The target is ribosome-binding factor A from Chloroflexus aurantiacus: MAKHRLQQVADTMQRVLGDVIQKELKDPRVGFATVTGVEVSADLQHAKVRISVMGSPEEREAAMAALQRARGFLRKRVAEEMSYMRFVPELHLIQDTSLDYTMHMDEVFRAIQHERLVNPPKLDDEQ

The starting design is a helical minibinder of 83 residues: DEEREIRIVKLIFKNLARHVKRLKKEMIDKVSESDKKEVKEILKKIKSAFKEAKEEDDLEEMIKIRVKIYKLLKKLMEIKEKN

The two are predicted to dock like this:
Amino acid sequence: MAKHRLQQVADTMQRVLGDVIQKELKDPRVGFATVTGVEVSADLQHAKVRISVMGSPEEREAAMAALQRARGFLRKRVAEEMSYMRFVPELHLIQDTSLDYTMHMDEVFRAIQHERLVNPPKLDDEQ
Amino acid sequence: DEEREIRIVKLIFKNLARHVKRLKKEMIDKVSESDKKEVKEILKKIKSAFKEAKEEDDLEEMIKIRVKIYKLLKKLMEIKEKN
Repeated sequence: MAKHRLQQVADTMQRVLGDVIQKELKDPRVGFATVTGVEVSADLQHAKVRISVMGSPEEREAAMAALQRARGFLRKRVAEEMSYMRFVPELHLIQDTSLDYTMHMDEVFRAIQHERLVNPPKLDDEQ
Repeated sequence: DEEREIRIVKLIFKNLARHVKRLKKEMIDKVSESDKKEVKEILKKIKSAFKEAKEEDDLEEMIKIRVKIYKLLKKLMEIKEKN
């Protein structure tokens, strides 16, 4: 019973956060961030929000920083969409790096960086 | 765990598809006629890439297609920002 309620809260939070990030955050550095999972503590006070971001390491860092700056806005929007709850959990935004750490992807990005030492590209990574 | 990674990449494809749908609606009537042609070509390539991803079962190939779609979406965003 308690596990079912926690999962329902987590699922709803994942949907709400995904919609808000996609539709309402105007900072272009957020890019195409995807909420990949939400885990809510048993006391409903804390929620781990796993977010996958895309791009170079610098772009991914900027995206997470922008999301961290928006954390208060995200929590407010969750509170509004889940008003039936007495309490909305604190959001802990965690980068999901499971796809970014594959050996193949790391090798591709490093090869691109090596080529850039001679003639740095300025177009594909700027936005 | 590969099963979890496949679930994650499928969530990312779903999210990217929603971005494409929204961008298409936002851009189709607001860009210049010359940009409309380029936008339509990019959207066609994106649609083809999603079709490839649906038919793909291999995680590494799905990740490559994800990168392909990301780069096409960046081009679309650059066109949007010019207008």

The binder's first and third helices lie across a target strand bearing Thr34 and Thr36. Around it the target presents the loop residues Phe32 and Met54, a helix with Asp19 and Gln22, and the stretch from Asp96 to Asp106. All structures and binding effects here are computed predictions, not experimental findings. Each mutant is built on and compared with the reference, the best design so far.

If Ile8Val and Arg22Lys are introduced, the predicted verdict is no change. Val8 touches target Thr36 and Leu99 as isoleucine does, suggesting the extra carbon is dispensable. Lys22 trades contact with target Gln22 and Lys23 for a hydrogen bond to the Gln22 backbone. The starting design remains the reference.

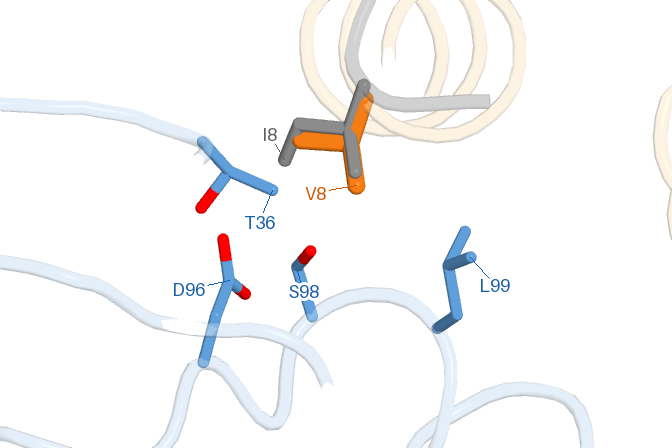
Ile8Val beside target Thr36 and Leu99, with the old side chain gray, the new one orange and target residues blue. Throughout, dashed lines are the polar contacts of just the one model drawn; the discussion ignores those that don't recur across predictions.

Here is how the Asn15Leu, Arg18Tyr mutant fares: it is predicted to bind far worse. Leu15 rests against target Gln22 and Phe32 but cannot make asparagine's hydrogen bonds to Thr34 and the Ala33 backbone. Tyr18 gives up the salt bridge to target Asp19 and the hydrogen bond to Gln22. Losing these polar links probably loosens the first helix.

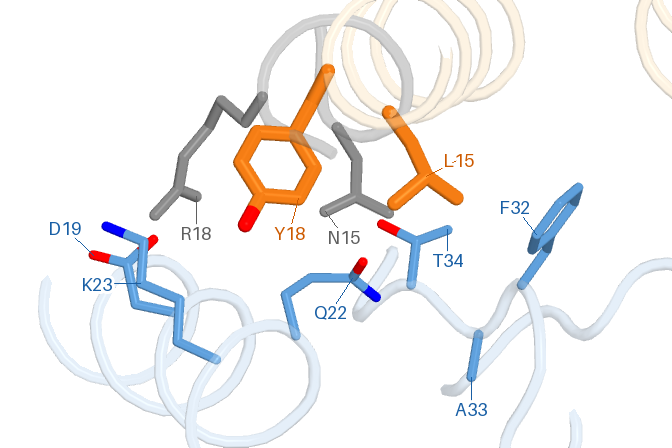
Asn15Leu and Arg18Tyr near target Asp19, Gln22, Ala33 and Thr34.

Evaluated together, Arg18Gln and Tyr70Ile hurt predicted binding. Gln18 only grazes target Gln22 and has no charge to pair with Asp19. On the third helix, Ile70 still meets target Phe32 and Met54, but loses tyrosine's contact with Gly55 and hydrogen bond to Glu59. Either loss could be responsible.

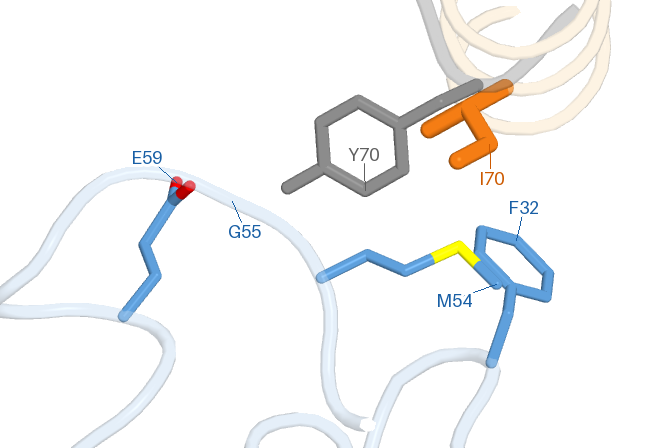
Tyr70Ile among target Phe32, Met54, Gly55 and Glu59.

If Glu5Ala and Lys74Asp go in, the prediction is severe impairment. No reliable binding arrangement emerges. In the reference, Glu5 leans on target Leu99 and Lys74 forms a salt bridge with target Glu59, so aspartate would plausibly turn an attraction into a repulsion.

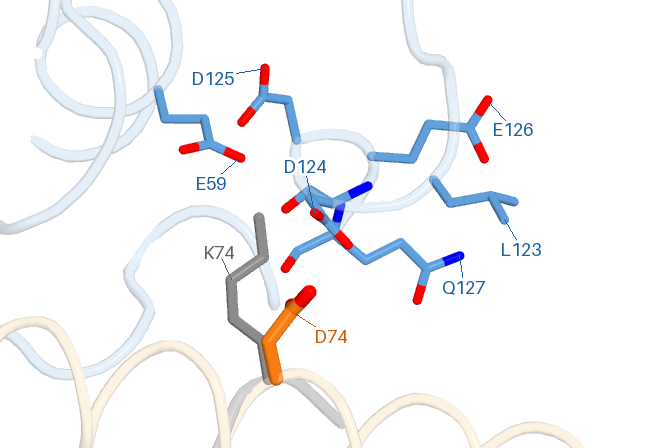
Lys74Asp near target Glu59, with the mutant overlaid on the reference pose.

For the Arg4Tyr, Ile8Val, Arg18Met, Val67Lys mutant, the forecast is better binding. Arg4 sits near the like charge of target Arg50, whereas neutral Tyr4 hydrogen-bonds to Asp96 and lies against Ser98. Val8 keeps its position's contacts. Met18 stays against target Gln22, shedding both the Asp19 salt bridge and an unfavorable approach to Lys23. Lys67 reaches target Met103, where valine has no steady partner. Relief of charge repulsion may help, though no substitution is isolated. All four enter the new reference.

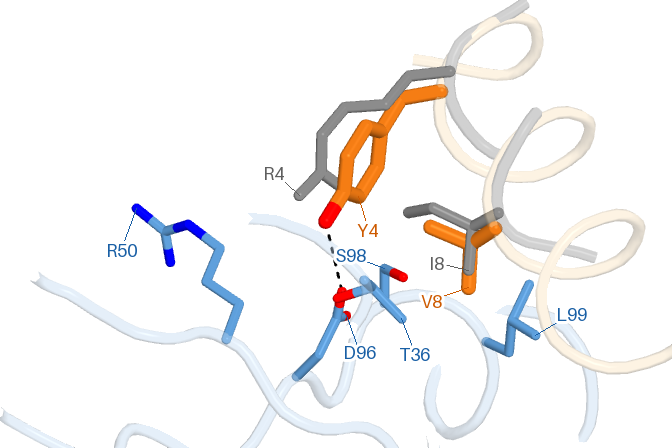
Ile8Val and Arg4Tyr near target Thr36, Arg50, Asp96, Ser98 and Leu99.

Evaluated as a set, Tyr4Thr, His19Met, Ile63Leu and Tyr70Ala badly hurt predicted binding. The mutant cannot be placed with confidence. Shortening both tyrosines probably removes support at target Asp96 and around Phe32 and Met54. The set also disturbs His19, against target Gln22 and Phe32, and Ile63, against target Leu99, Thr102 and Met103.

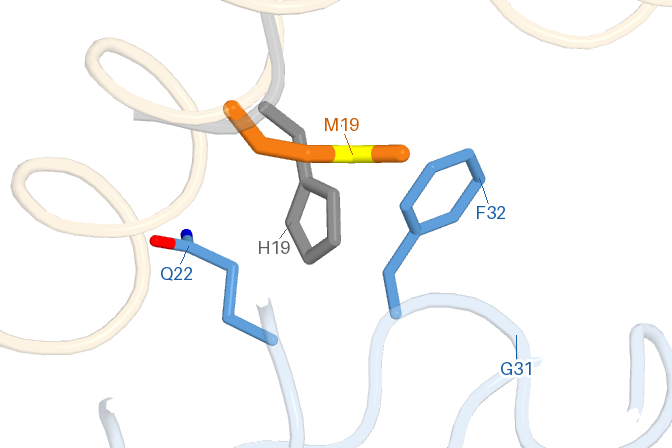
His19Met by target Gln22, Gly31 and Phe32, overlaid on the reference pose.

If Leu59Tyr and Arg66Lys are introduced, the modelled result is impairment. Tyr59 settles against target Leu99 and Thr102, where leucine only brushes Leu99. Lys66 keeps arginine's contact with target Met54 but loses Leu99. This exchange of contacts does not clearly explain the decline.

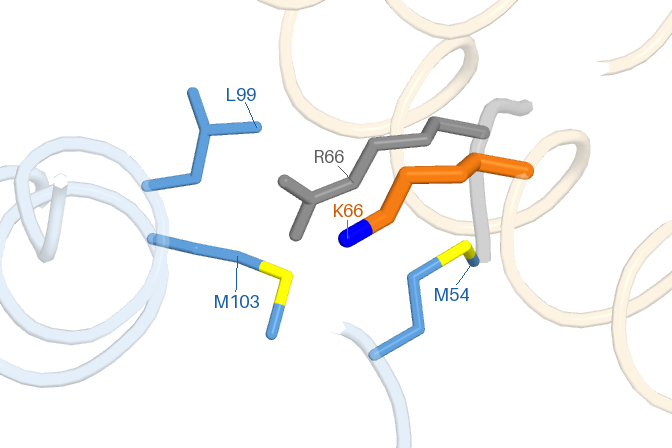
Arg66Lys near target Met54, Leu99 and Met103.

The Leu16Lys, Lys67Arg mutant comes out with far worse predicted binding. Its position on the target is unresolved. Arg67 preserves the charge beside target Met103, but Lys16 puts a charge where leucine covers target Phe32. Burying that charge against a nonpolar ring is the likelier cost.

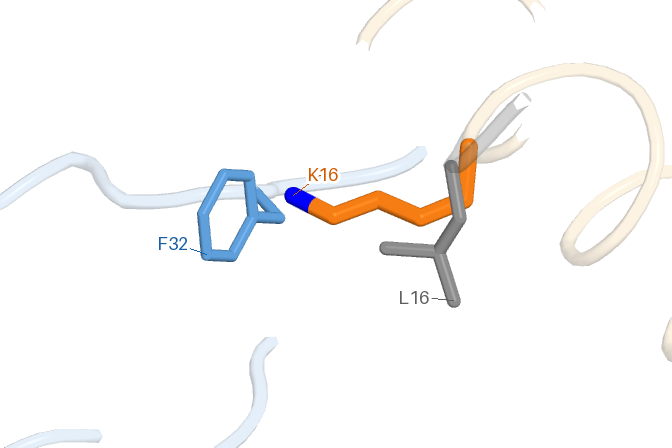
Leu16Lys beside target Phe32, overlaid on the reference pose.

Evaluated together, Asp1Ser, Glu5Gln, His19Tyr and Ile28Lys neither help nor hurt predicted binding. Binder positions 1 and 28 have no steady target contact before or after. Gln5 gains a hydrogen bond to the backbone of target Ser98, and Tyr19 adds target Gly31 to histidine's contacts. Binder Asn15 loses a bond to the target Phe32 backbone, so gains and losses may cancel. The reference stands.

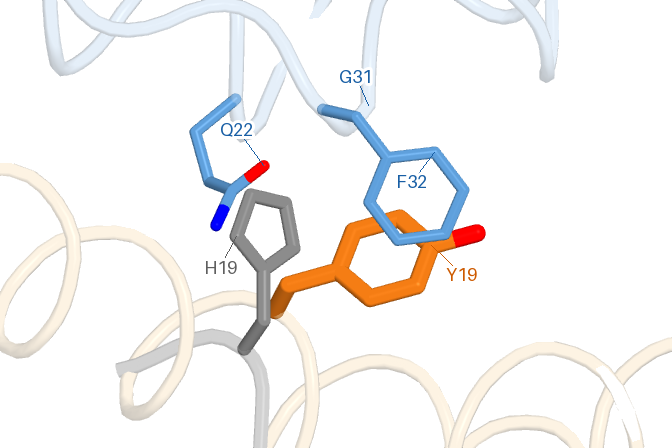
His19Tyr against target Gln22, Gly31 and Phe32.

If Val8Leu and Leu11Gln are made, the predicted verdict is heavy impairment. No dependable complex is found. Both original residues rest on target Thr36. Leucine branches differently from valine and may fit poorly between Thr36 and Leu99, while Gln11 makes a nonpolar contact polar.

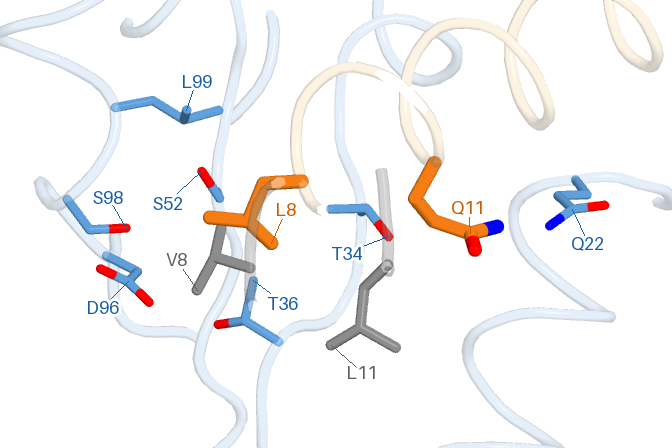
Val8Leu and Leu11Gln near target Thr34, Thr36 and Leu99.

As for the Glu5Gln, Arg66Ala mutant, it is expected to bind better. Gln5 keeps glutamate's contacts with target Ser98 and Leu99, and its amide donates a hydrogen bond to the Ser98 backbone. Ala66 gives up target Leu99 and only skims Met54, while neighboring binder Lys67 gains a bond to the target Met103 backbone and a salt bridge with Asp106. Removing arginine may free Lys67 to settle there. Since Glu5Gln also appears in a neutral mutant, its share is uncertain. Both substitutions join the reference.

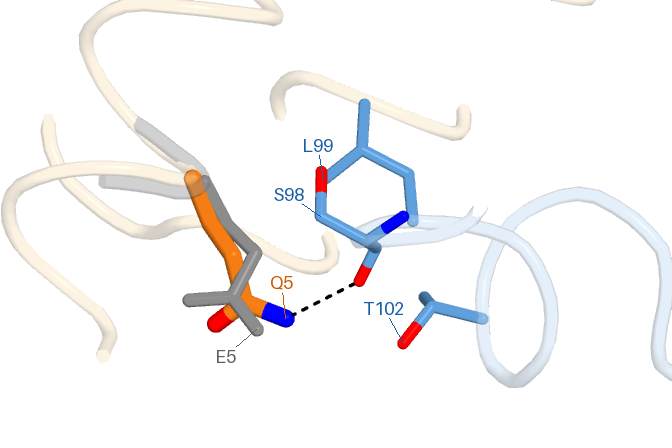
Glu5Gln beside target Ser98, Leu99 and Thr102.

Evaluated as a group, Gln5Asn, Val8Arg, Ile12Phe and Tyr70His sharply hurt predicted binding. No trustworthy placement results. Arg8 and Phe12 would crowd the places where compact side chains meet target Thr36 and Thr34. The shorter Asn5 and His70 may fail to reach target Ser98 and Glu59, respectively.

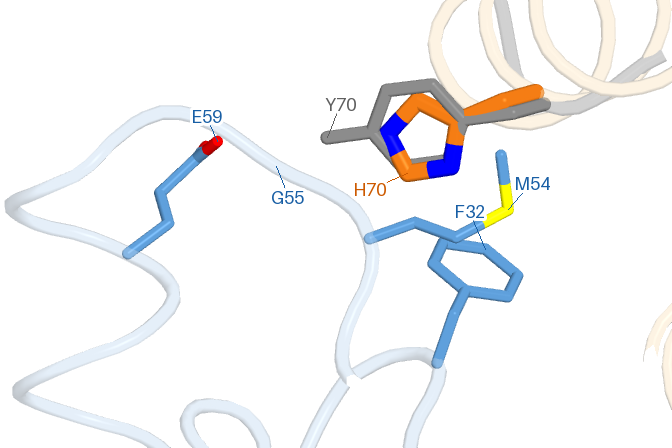
Tyr70His near target Phe32, Met54, Gly55 and Glu59, overlaid on the reference pose.

If Gln5Ala, Asn15Arg, Ile63Leu and Lys67Leu are introduced, impairment is predicted. Ala5 loses the bond to target Ser98. Arg15 pairs with target Asp19 and hydrogen-bonds to Gln22, but abandons asparagine's bonds to Ala33 and Thr34. Leu63 adds contact with target Leu99, while Leu67 leaves Met103 and Asp106 for Met54. The new contacts apparently do not repay the lost polar ones.

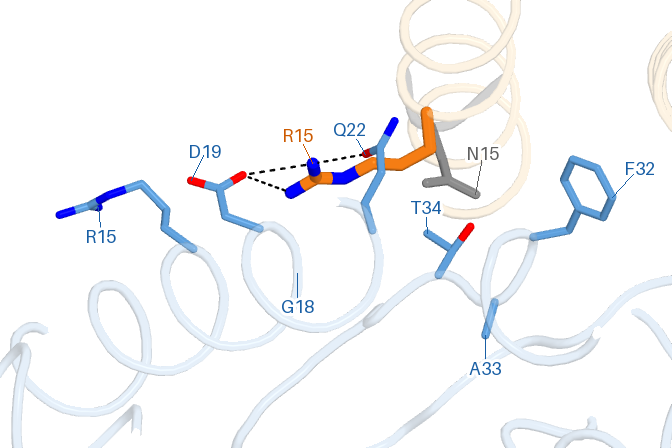
Asn15Arg near target Gly18, Asp19, Gln22, Ala33 and Thr34.

With the His19Leu, Ile63Val mutant, the computed outcome is better binding. Leu19 keeps histidine's contacts with target Gln22 and Phe32 and adds Gly31, while Val63 still meets target Thr102 and Met103. Binder Asn15 gains hydrogen bonds to target Gln22 and the Gly31 backbone, and binder Arg22 gains one to the Gln22 backbone. Tyr19 also reaches Gly31 in a neutral mutant, so leucine's shape may matter more than that contact, although Val63 could contribute. Both pass into the reference.

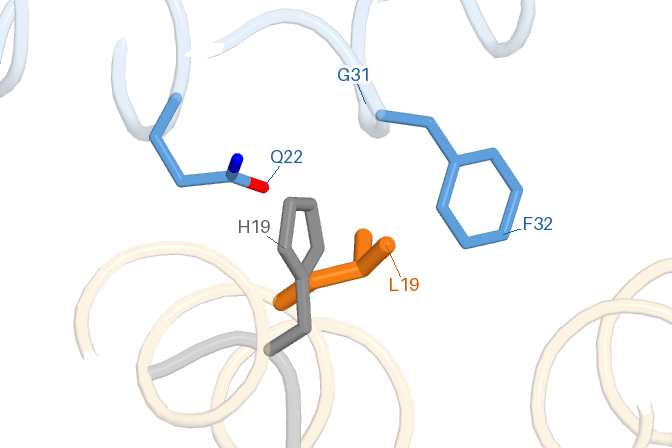
His19Leu against target Gln22, Gly31 and Phe32.

Evaluated together, Leu11Met and Asn15Leu greatly hurt predicted binding. The binding geometry is left uncertain. Met11 changes the contact with target Thr36, and Leu15 cannot supply asparagine's hydrogen bonds to target Gln22, Gly31, Ala33 and Thr34. Both mutants carrying Leu15 fall steeply, which points to the amide without isolating it.

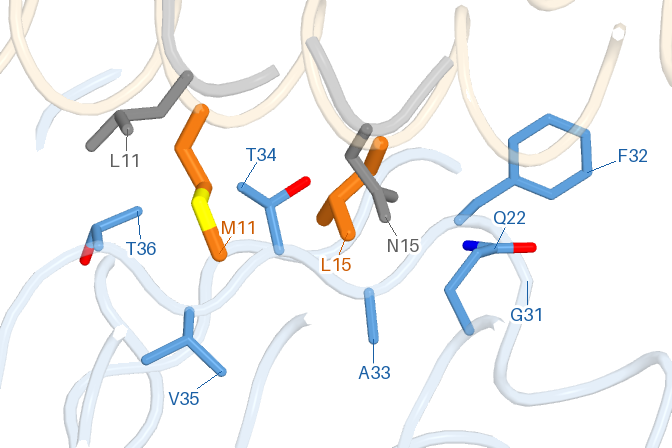
Asn15Leu and Leu11Met by target Gln22 and Gly31 to Thr36, overlaid on the reference pose.

If Leu19Pro and Glu81Tyr are introduced, the prediction is a large impairment. Binder position 81 has no steady target contact either way. Pro19 retains only target Phe32, losing Gln22 and Gly31, and binder Asn15 loses its bond to Gly31. Proline lacks a backbone NH and probably distorts the helix.

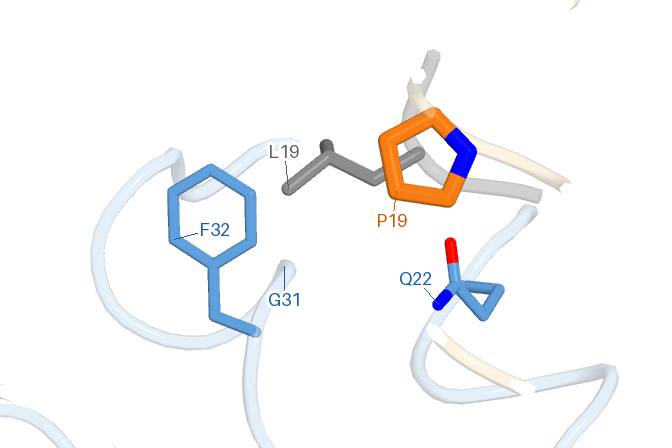
Leu19Pro near target Gln22, Gly31 and Phe32.

Here is the result for the Ile12Tyr, Tyr70Asn mutant: it is modelled to bind far worse. Tyr12 keeps target Thr34 and extends to Phe32 and Met54, hydrogen-bonding to their backbones. Asn70 also bonds to the Met54 backbone but loses tyrosine's contacts with Gly55 and Glu59, and binder Leu16 leaves Met54. The added bonds seemingly cannot make up for the disrupted nonpolar cluster.

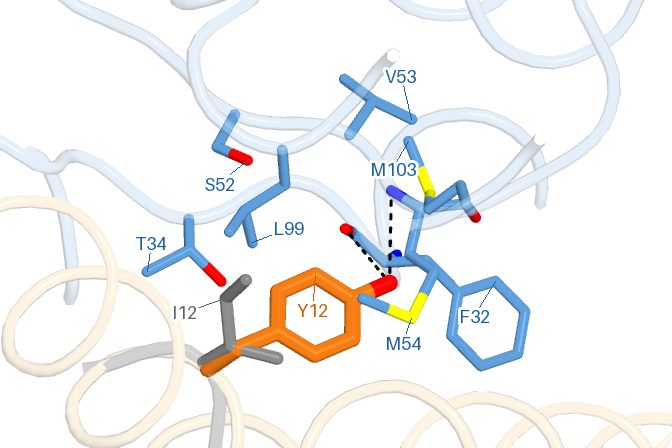
Ile12Tyr near target Phe32, Thr34 and Met54.

Evaluated as a set, Tyr4Ile, Val8Gly, Val9Ile and Glu26Asn hurt predicted binding. Ile4 has no steady contact, forfeiting tyrosine's hydrogen bonds to target Arg50 and Asp96. Gly8 hardly reaches target Thr36 and Leu99 and may weaken the helix. Binder position 9 stays marginal and 26 stays off the interface, so the first two substitutions are the likelier causes.

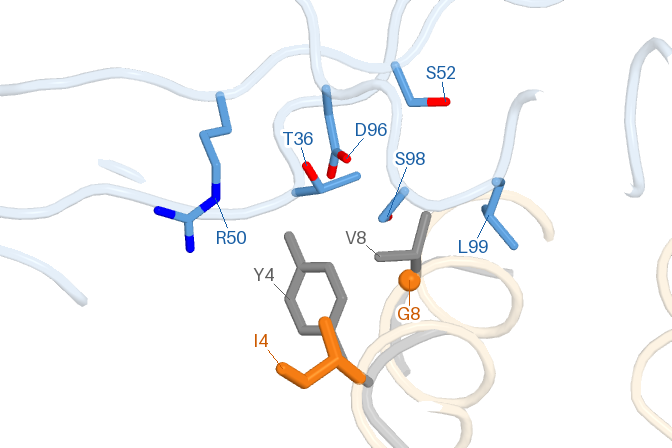
Val8Gly and Tyr4Ile near target Thr36, Arg50, Asp96 and Leu99.

If Val8Ala, Leu16Pro, Leu19Arg and Arg22Trp go in, the predicted verdict is severe impairment. No convincing complex forms. Ala8 offers less to target Thr36 and Leu99, Pro16 probably kinks the helix, and Arg19 brings charge to target Phe32. Trp22 is unlikely to reproduce arginine's bonds to target Gln22.

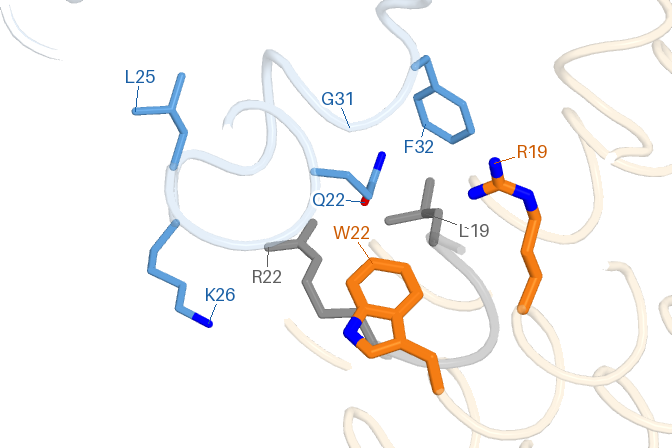
Arg22Trp and Leu19Arg near target Gln22, Gly31 and Phe32, overlaid on the reference pose.

The best design overall carries Arg4Tyr, Glu5Gln, Ile8Val, Arg18Met, His19Leu, Ile63Val, Arg66Ala and Val67Lys. It has a confidently modelled interface and is predicted to bind far better than the start.

Its sequence is: DEEYQIRVVKLIFKNLAMLVKRLKKEMIDKVSESDKKEVKEILKKIKSAFKEAKEEDDLEEMVKIAKKIYKLLKKLMEIKEKN

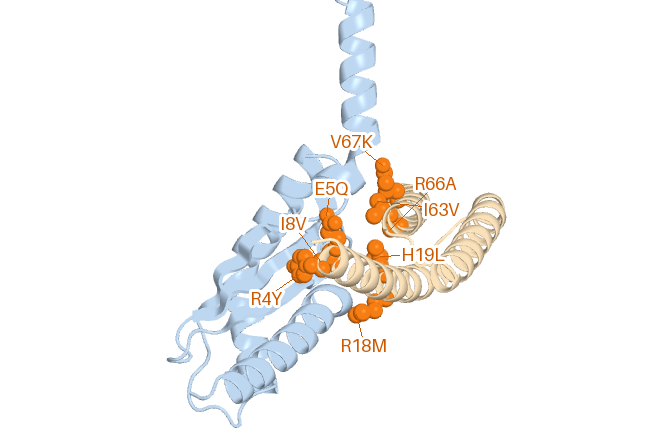
The final complex, with the target pale blue, the binder pale orange and side chains that differ from the start as orange spheres.

The predictions favor nonpolar cover for target Phe32, supplied by binder Leu16, Leu19, Tyr70, Leu73 and Met77, with Tyr70 also spanning Met54 and hydrogen-bonding to Glu59. Along the target strand they favor compact aliphatic residues at binder positions 8 and 12, leucine at 11, and asparagine at 15, whose amide links target Gln22, Gly31, Ala33 and Thr34. Toward the edges, the favored binder residues are Tyr4 for target Arg50 and Asp96, Gln5 for the Ser98 backbone, Met18 and Arg22 for Gln22, Val63 and Lys67 for Met103 with a small neighbor at 66, and Lys74 for Glu59.

They disfavor proline in the first helix, charge at binder positions 16 and 19, an acid at 74, aromatic bulk at 12, and replacement of Tyr4, Asn15 or Tyr70. Because every mutant combines substitutions, these preferences for individual positions remain inferences.